The target is an unannotated protein from Rhodoluna, possibly a single domain of it.

Target sequence: MSKPSVLFICVHNAGKSQTAEALMKHLVGDEITVYSAGTGPDEKLAADAVLALAEIGVEVTDQFPKAIDEAILKSVDRVVILGDQAKVESIEGMKAEIETWLIIEPKEMGIQGEQRAAMVRDEILERVEQLAEELLG

Starting nanobody, numbered sequentially along the chain: QVQLVETGGGLVQPGGSLRLSCAASGFLFRYSWMGWARQVPGKGLEWVSRISSSGITRYQDSVKGRFTISRDNAKSTVYLQMNSLKPEDTAVYYCAKIADGNRYEYDLWGQGTQVTVSS

Predicted structure:
Amino acid sequence: MSKPSVLFICVHNAGKSQTAEALMKHLVGDEITVYSAGTGPDEKLAADAVLALAEIGVEVTDQFPKAIDEAILKSVDRVVILGDQAKVESIEGMKAEIETWLIIEPKEMGIQGEQRAAMVRDEILERVEQLAEELLG
Amino acid sequence: QVQLVETGGGLVQPGGSLRLSCAASGFLFRYSWMGWARQVPGKGLEWVSRISSSGITRYQDSVKGRFTISRDNAKSTVYLQMNSLKPEDTAVYYCAKIADGNRYEYDLWGQGTQVTVSS
Repeated sequence: MSKPSVLFICVHNAGKSQTAEALMKHLVGDEITVYSAGTGPDEKLAADAVLALAEIGVEVTDQFPKAIDEAILKSVDRVVILGDQAKVESIEGMKAEIETWLIIEPKEMGIQGEQRAAMVRDEILERVEQLAEELLG
Repeated sequence: QVQLVETGGGLVQPGGSLRLSCAASGFLFRYSWMGWARQVPGKGLEWVSRISSSGITRYQDSVKGRFTISRDNAKSTVYLQMNSLKPEDTAVYYCAKIADGNRYEYDLWGQGTQVTVSS
């Protein structure tokens, strides 16, 4: 009966965690409650992330950078940090252990700059698909 | 034009193998979830297997361990390798595209390919 929930976190909540939120909403609709947040949120979404999502038919709606809400952090079934820069301390009463997805910023210097956002998007998509299958079975 | 075309069906003895192929065109195959369903004589359609855009697979219990779904995104093609076939696997097999936002709904179907498992 209870709907599964997840909180995606990165530093700025402008690119990676917003991408994860958008992709999961696109894949499973309202079957999972999806949040995102940043440890130091930016003022606006990263344009390259929004464009990369649009290229595959995923619209970003009602999403904006925001700080971590402690009530959400305590209540969600999964807490996922994207990357290794955001530092989040566990707090008393959390349901979830904090997980980390190392989303590789390719060290491949030959990758075209415009293609990096698509590569990051596709890696996040794979992880999000896996998580959605774990949560919904 | 949006299209799914199945091939590879046929007659095979029990214990035999077949590989079905499904060529897709006219949509973003790379980012779509795909699956196989089958129409067993005298029964409704039942799902067989599905595969996510990144390759995560699922199978109904009756085929698990015997059937393998796979995809080749470069060729926009989905496959079903069917091993250890049983007479109960006799059906028309359909390739299908899974709807965005609802993993239990199919929104595009092929015309089907017959698989007959008989002595």

All structures and outcomes here are computed predictions, and none has been checked by experiment.

## Mutant 1: I56S+G101H

How does the I56S+G101H mutant stack up against the starting nanobody on predicted binding?

Result: Far behind it. Binder I56 in CDR2 originally lies against target E129, Q130 and E133, while binder G101 in CDR3 shares a backbone hydrogen bond with target H26. Serine removes most of the packing surface at 56, and histidine adds bulk at 101. The mutant cannot be placed reliably on the target, so either change could be responsible. The starting nanobody remains the working design.

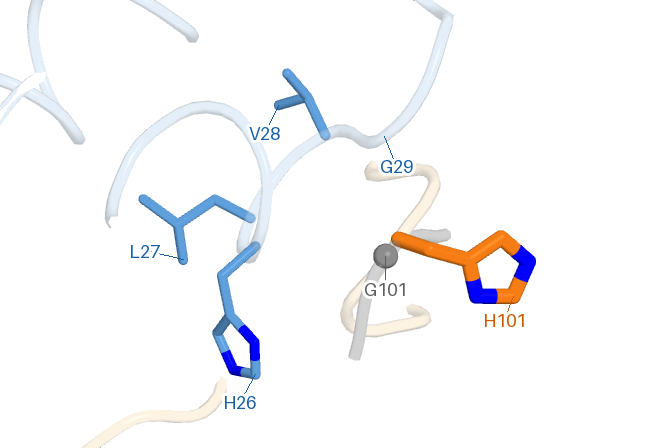
G101H beside target H26, L27, V28 and G29, with the old side chain gray, the new one orange and target residues blue. Only one of the repeated predictions is pictured each time, with dashes for its possible hydrogen bonds; a bond that most other predictions lack is treated as absent in the text.

## Mutant 2: S52L+Y104R

Would S52L+Y104R hurt how this binder sticks to the target?

Result: No, it is predicted to help a great deal. Binder S52 hydrogen-bonds to target E129, whereas leucine rests against both E129 and E133. Glutamate has a hydrocarbon stem beneath its charge, which may explain why leucine suits this acidic helix.

In CDR3, Y104 only grazes target E31, and R104 finds no lasting partner, although neighboring R103 gains a hydrogen bond to the backbone of target L136. The contacts point toward leucine, but neither mutation is tested alone. Both enter the working design.

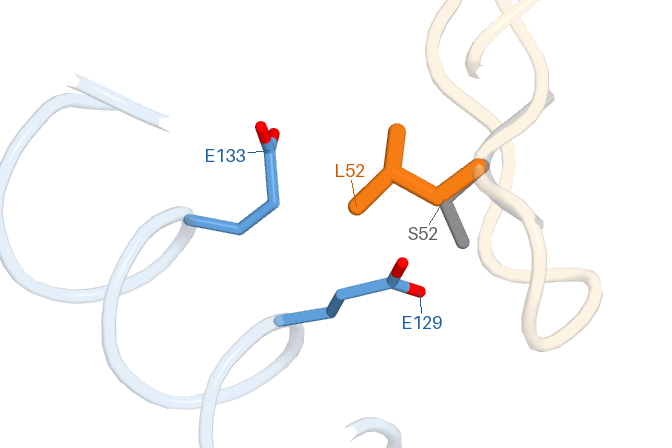
S52L with target E129 and E133.

## Mutant 3: W33Y+R103I

If W33Y+R103I were made, would binding suffer?

Result: No, predicted binding improves. In CDR1, the smaller tyrosine keeps tryptophan's contact with target L27 but lets go of E129. In CDR3, arginine's salt bridge to target E31 and hydrogen bond to L136 give way to isoleucine packing against L27 and L136, a plausible hydrophobic match.

Elsewhere, binder L52 reaches target L27, binder R58 bonds to the backbone of target G137, and binder R104 settles against target E31, while binder G101 loses a backbone bond to L27. Both mutations are carried forward.

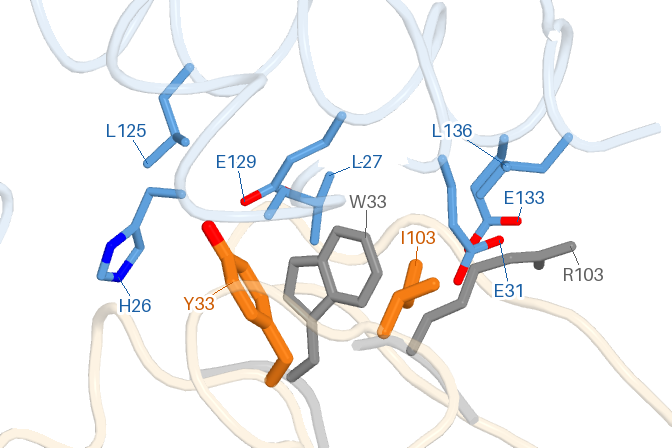
W33Y+R103I among target H26, L27, E31, E129 and L136.

## Mutant 4: S53F+S54H

Say we engineer S53F+S54H into the binder. Gain, loss, or no real change in binding?

Result: A large predicted loss. Both CDR2 serines hydrogen-bond to target E129 through backbone and side chain, and S54 also touches target E126. The mutant has no dependable docked structure. Replacing two small hydroxyl groups with rings probably disrupts the close fit around that carboxylate, and the working design keeps its serines.

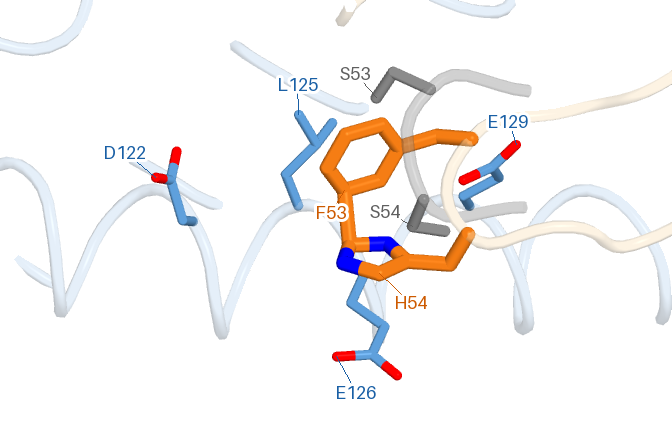
S53F+S54H near target D122, L125, E126 and E129.

## Mutant 5: D100P+I103R

If D100P+I103R went into the binder, would the complex be more or less stable?

Result: Much less stable, as modelled. Proline stays against target H26 but lacks aspartate's hydrogen bond to it. The restored arginine keeps target L136, leaves L27 and forms a salt bridge with E133.

CDR2 suffers too: R50 loses its salt bridge to target E133, R58 its bond to that residue's backbone, and S53 its backbone bond to target E129. These wider losses may explain the drop, though we cannot assign them to one mutation. The pair is dropped.

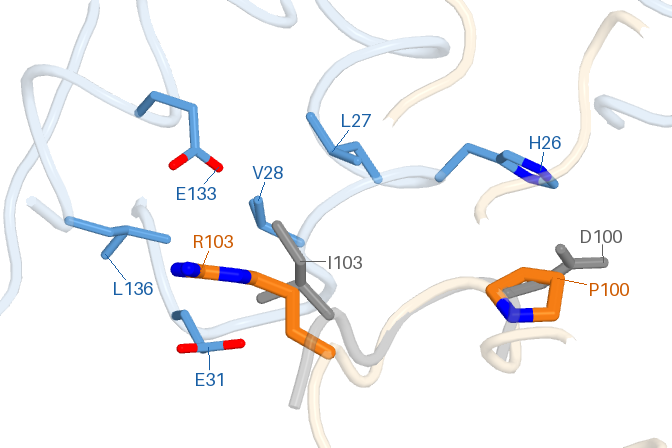
D100P+I103R with target H26, L27, E133 and L136.

## Mutant 6: L28P+R50L

Would the L28P+R50L mutant bind better or worse than the working design?

Result: Far worse, by prediction. Binder L28 in CDR1 ordinarily touches target I56, and binder R50 pairs with target E133. Leucine cannot make that salt bridge, and proline may reshape CDR1. With no trustworthy placement of the mutant, both explanations remain inferences, and neither mutation is kept.

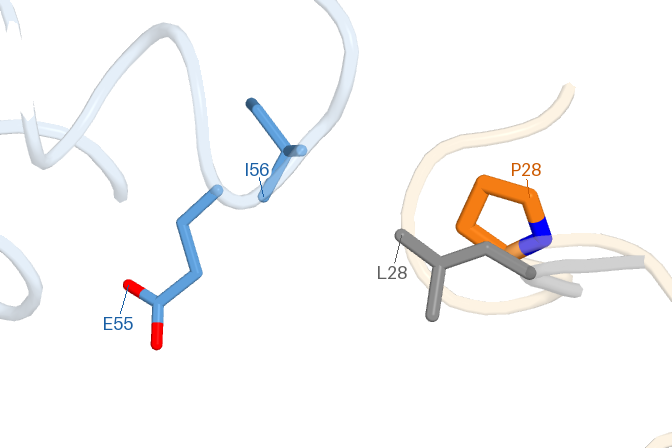
L28P beside target E55 and I56.

## Mutant 7: R50Y+S54Y

How does R50Y+S54Y compare with the working design on predicted binding?

Result: Far behind it. At binder position 50, the salt bridge to target E133 becomes a hydrogen bond. Y54 loses serine's side-chain bond to target E129 but keeps the backbone one, spreads over L125, E126 and E129, and bonds to the backbone of D122.

The nanobody also shifts, pulling its L52 off target E133 and its I56 off target E129. The new contacts apparently fail to make up for those lost, so the working design stands.

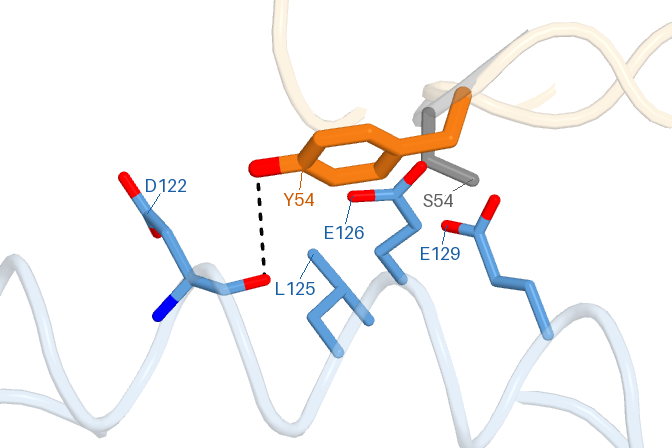
S54Y with target D122, L125, E126 and E129.

## Mutant 8: L52Y+S53T

Would L52Y+S53T weaken the binder's hold?

Result: Yes, it is predicted to hurt badly. Binder L52 fits among target L27, E129 and E133, next to the bonds from binder S53 to E129. Tyrosine may be too large for that space, and threonine, though it keeps a hydroxyl, adds a methyl group that could crowd the loop. No reliable complex emerges to separate these possibilities, and both mutations are set aside.

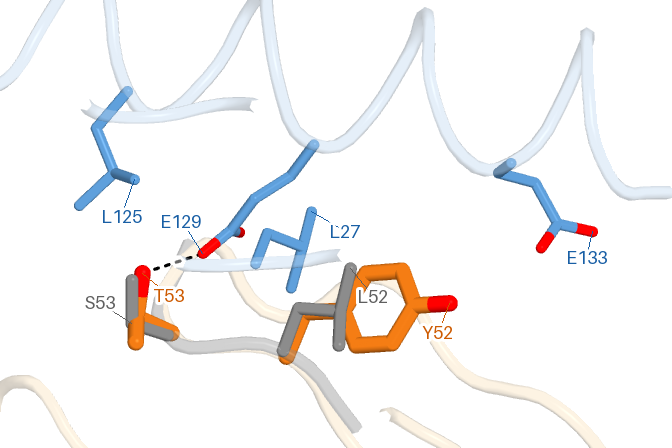
L52Y+S53T near target L27, L125, E129 and E133.

## Mutant 9: L52Q+R104Q

If we made L52Q+R104Q, would binding to the target suffer?

Result: Yes, predicted binding suffers severely. One glutamine puts a polar amide where binder L52 meets target L27, E129 and E133. The other removes the charge from binder R104, which in the working design forms a salt bridge with target E31. Either could matter, but the mutant's position is too uncertain to tell. L52 and R104 stay.

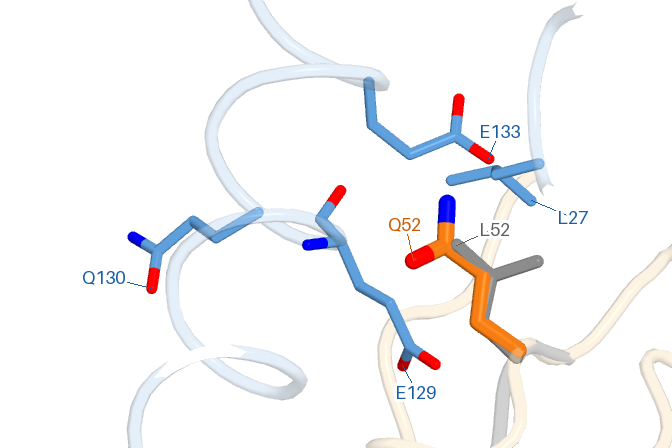
L52Q laid onto the working design's pose, with target L27, E129, Q130 and E133.

## Mutant 10: Y31F+Y33K

Say we build Y31F+Y33K into CDR1. Gain, loss, or no real change?

Result: A loss in predicted binding. Without its hydroxyl, binder F31 still touches target I56 and L125 but cannot hydrogen-bond to R121 and D122. Binder K33 retains contact with target L27.

Binder R30 gains a salt bridge to target D122, at the price of approaching the like-charged R121, and binder L52, I56 and R104 each lose some packing. The hydroxyl looks useful, although lysine may share the blame. Neither mutation is adopted.

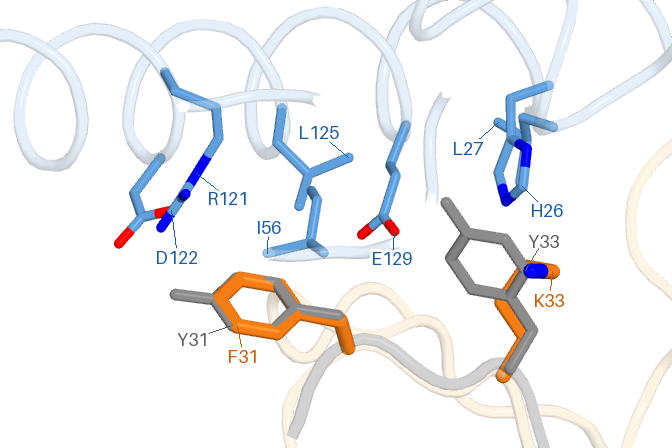
Y31F+Y33K among target L27, I56, R121, D122 and L125.

## Mutant 11: S54D+I56L

With S54D+I56L in the binder, would the complex be more or less stable?

Result: Far less stable in the prediction. Aspartate puts a negative charge where binder S54 meets target E126 and E129, so repulsion is a reasonable suspect. Leucine also changes the branching of the side chain lying along target E129, Q130 and E133. There is no credible bound structure to check either idea against, and the working design is unchanged.

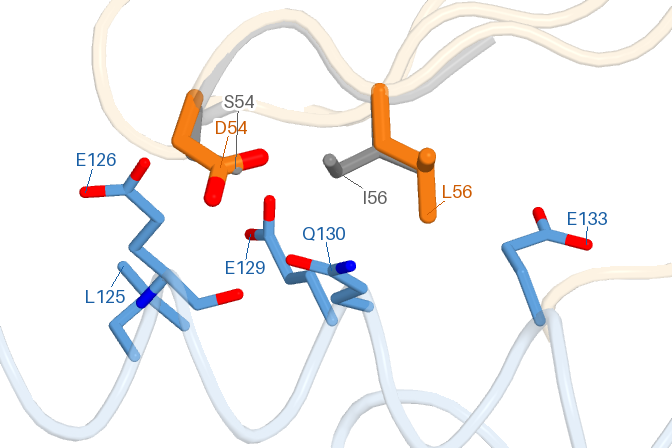
S54D+I56L laid onto the working design's pose, with target L125, E126, E129, Q130 and E133.

## Mutant 12: L52K+G101Y

Would L52K+G101Y bind better or worse than the working design?

Result: It is expected to bind far worse. Lysine might seem a natural partner for target E129 and E133, but it replaces a branched hydrophobic residue that also touches target L27. Tyrosine adds a ring where binder G101 bonds to the backbone of target H26. The mutant settles into no convincing arrangement, leaving the cause open, and the pair is discarded.

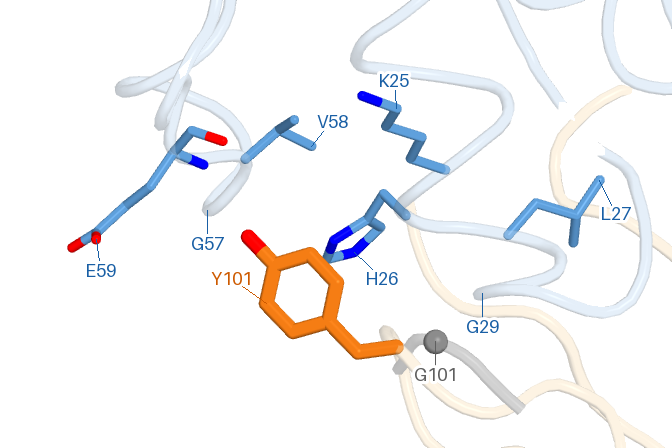
G101Y laid onto the working design's pose, near target K25, H26, L27, G29 and E59.

## Mutant 13: S54Y+D100N

Where does S54Y+D100N stand against the working design on predicted binding?

Result: Behind it. Binder N100 preserves aspartate's packing and hydrogen bond with target H26. Y54 again trades serine's side-chain bond to target E129 for broader contact with D122, L125, E126 and E129. Binder Y33 gains contact with target E129, while binder R58 loses its packing against target E133.

Both mutants carrying S54Y fall short, which suggests that serine's precise bonding is worth more than the extra surface. S54 and D100 remain.

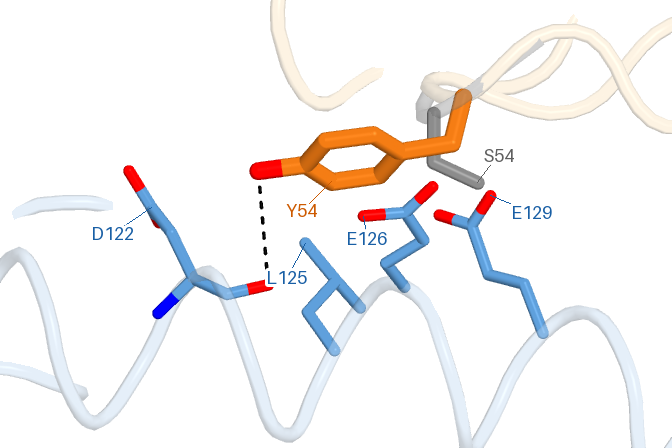
S54Y alongside target D122, L125, E126 and E129.

## Mutant 14: G55D+N102S

Suppose we introduce G55D+N102S. Gain, loss, or no real change in binding?

Result: A large computed loss. Binder G55 only brushes target E129, and D55 has no consistent partner. At binder position 102, serine skims target L27 and E31 much as asparagine does. Nearby, binder I103 and R104 lose their packing against target L136 and E31, respectively.

The direct contacts hardly explain so large a drop. Perhaps the CDR2 turn needs glycine's flexibility. Both mutations are left out.

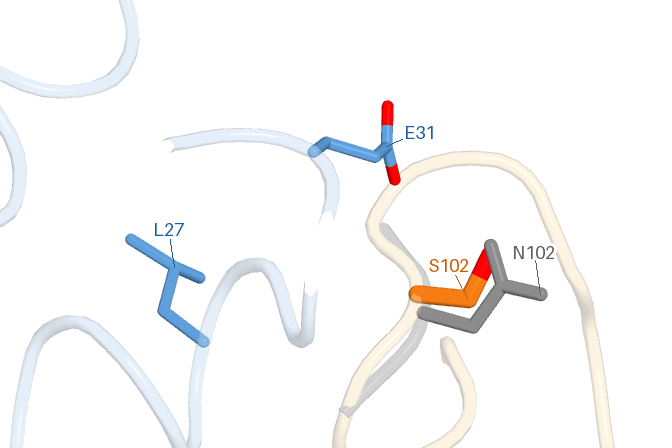
N102S with target L27 and E31.

## Mutant 15: G55P+N102T

If G55P+N102T went in, would the complex become more or less stable?

Result: Much less stable, by prediction. Binder P55 makes no lasting contact, yet T102 gains a backbone bond to target L27 and a hydrogen bond to E31. Binder Y33, G101 and I103 add hydrogen bonds too, while R58 loses its bond to target G137 and R104 its packing against target E31.

These contacts do not account for the outcome, although a need for glycine at 55 would fit this mutant and the previous one. The pair is not kept.

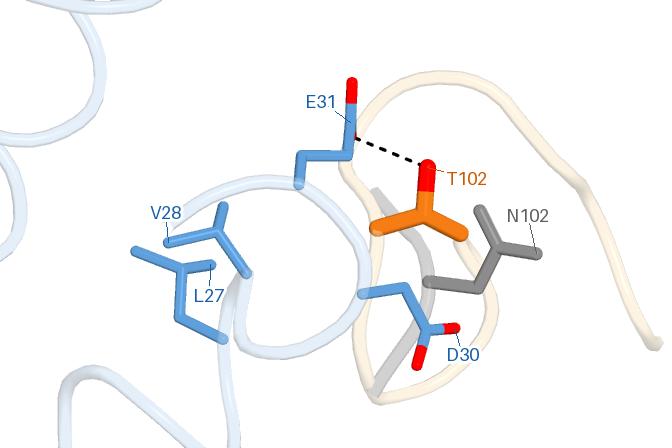
N102T with target L27, V28, D30 and E31.

## Mutant 16: D100P+G101Y

Would the D100P+G101Y mutant bind better or worse than the working design?

Result: Better, as modelled. Binder P100 gives up the hydrogen bond to target H26 but stays against it. Y101 keeps glycine's backbone bond to H26 and adds packing against target K25 and H26, while binder Y33 now touches and hydrogen-bonds to H26 as well. Proline may steady the loop as tyrosine covers more of the helix.

Each mutation appeared earlier in a losing pair, so a poor pair need not rule out both its members. Both join the working design.

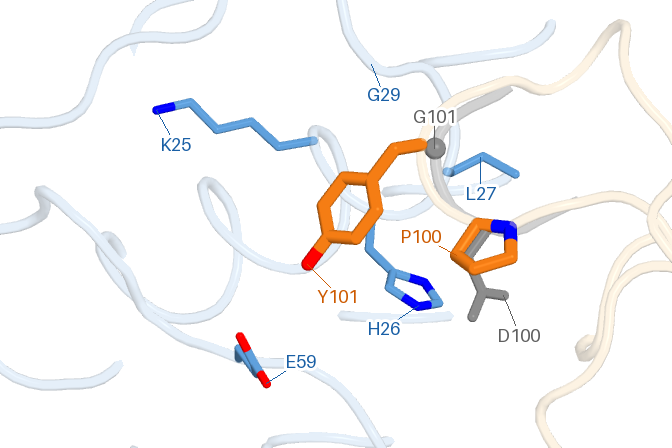
D100P+G101Y with target K25, H26, L27, G29 and E59.

## Mutant 17: I56T+I103L

Would I56T+I103L hurt how the binder holds the target?

Result: No, the prediction shows no real effect. Binder T56 keeps target E129 and E133 but loses Q130, perhaps because threonine is a shorter version of isoleucine's branched shape. Binder L103 still touches target L27, without the backbone bond to it or the contact with L136, and binder R104 loses its packing against target E31. These losses appear tolerable here, but with no gain the working design stays as it is.

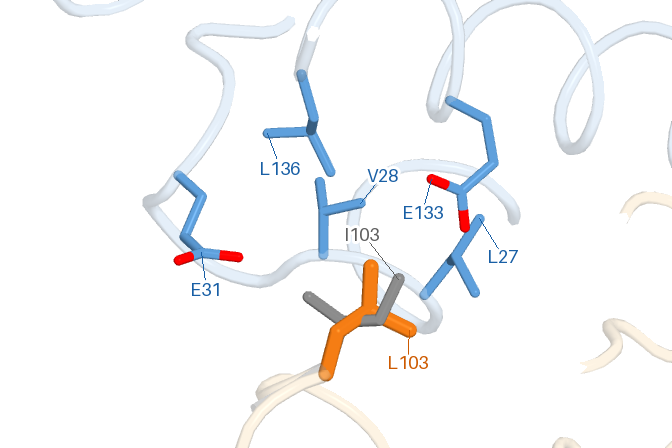
I103L with target L27, V28, E31, E133 and L136.

## What this target wants

The best design overall is mutant 16, which carries W33Y+S52L+D100P+G101Y+R103I+Y104R. Its interface is modelled with confidence, and it is predicted to bind far better than the starting nanobody.

Final sequence: QVQLVETGGGLVQPGGSLRLSCAASGFLFRYSYMGWARQVPGKGLEWVSRILSSGITRYQDSVKGRFTISRDNAKSTVYLQMNSLKPEDTAVYYCAKIAPYNIREYDLWGQGTQVTVSS

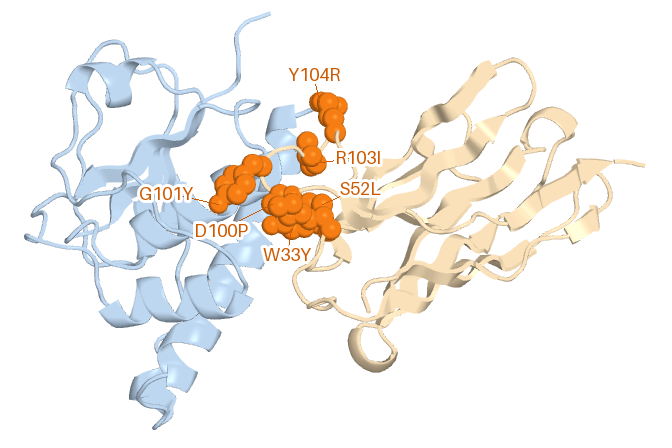
The whole final complex, with the target pale blue, the binder pale orange and side chains that differ from the start as orange spheres.

The predictions favor a CDR2 that grips target E129 and E133 in complementary ways: serines at 53 and 54 supply hydrogen bonds, arginines at 50 and 58 supply salt bridges, and leucine at 52 packs alongside isoleucine, or possibly threonine, at 56. Glycine appears preferred at 55. In CDR1, they favor keeping L28 against target I56 and a tyrosine at 31 to bond with target R121 and D122.

Around target K25, H26 and L27, the favored binder side chains are rings and hydrophobic groups: Y33, P100, Y101 and isoleucine or leucine at 103, with R104 pairing with target E31 nearby.

Because the mutations come in pairs, each single preference is an inference. With that caution, the predictions argue against bulky or acidic residues at binder positions 53 to 55, polar or aromatic replacements for L52, and removing the charge of R50 or the hydroxyl of Y31.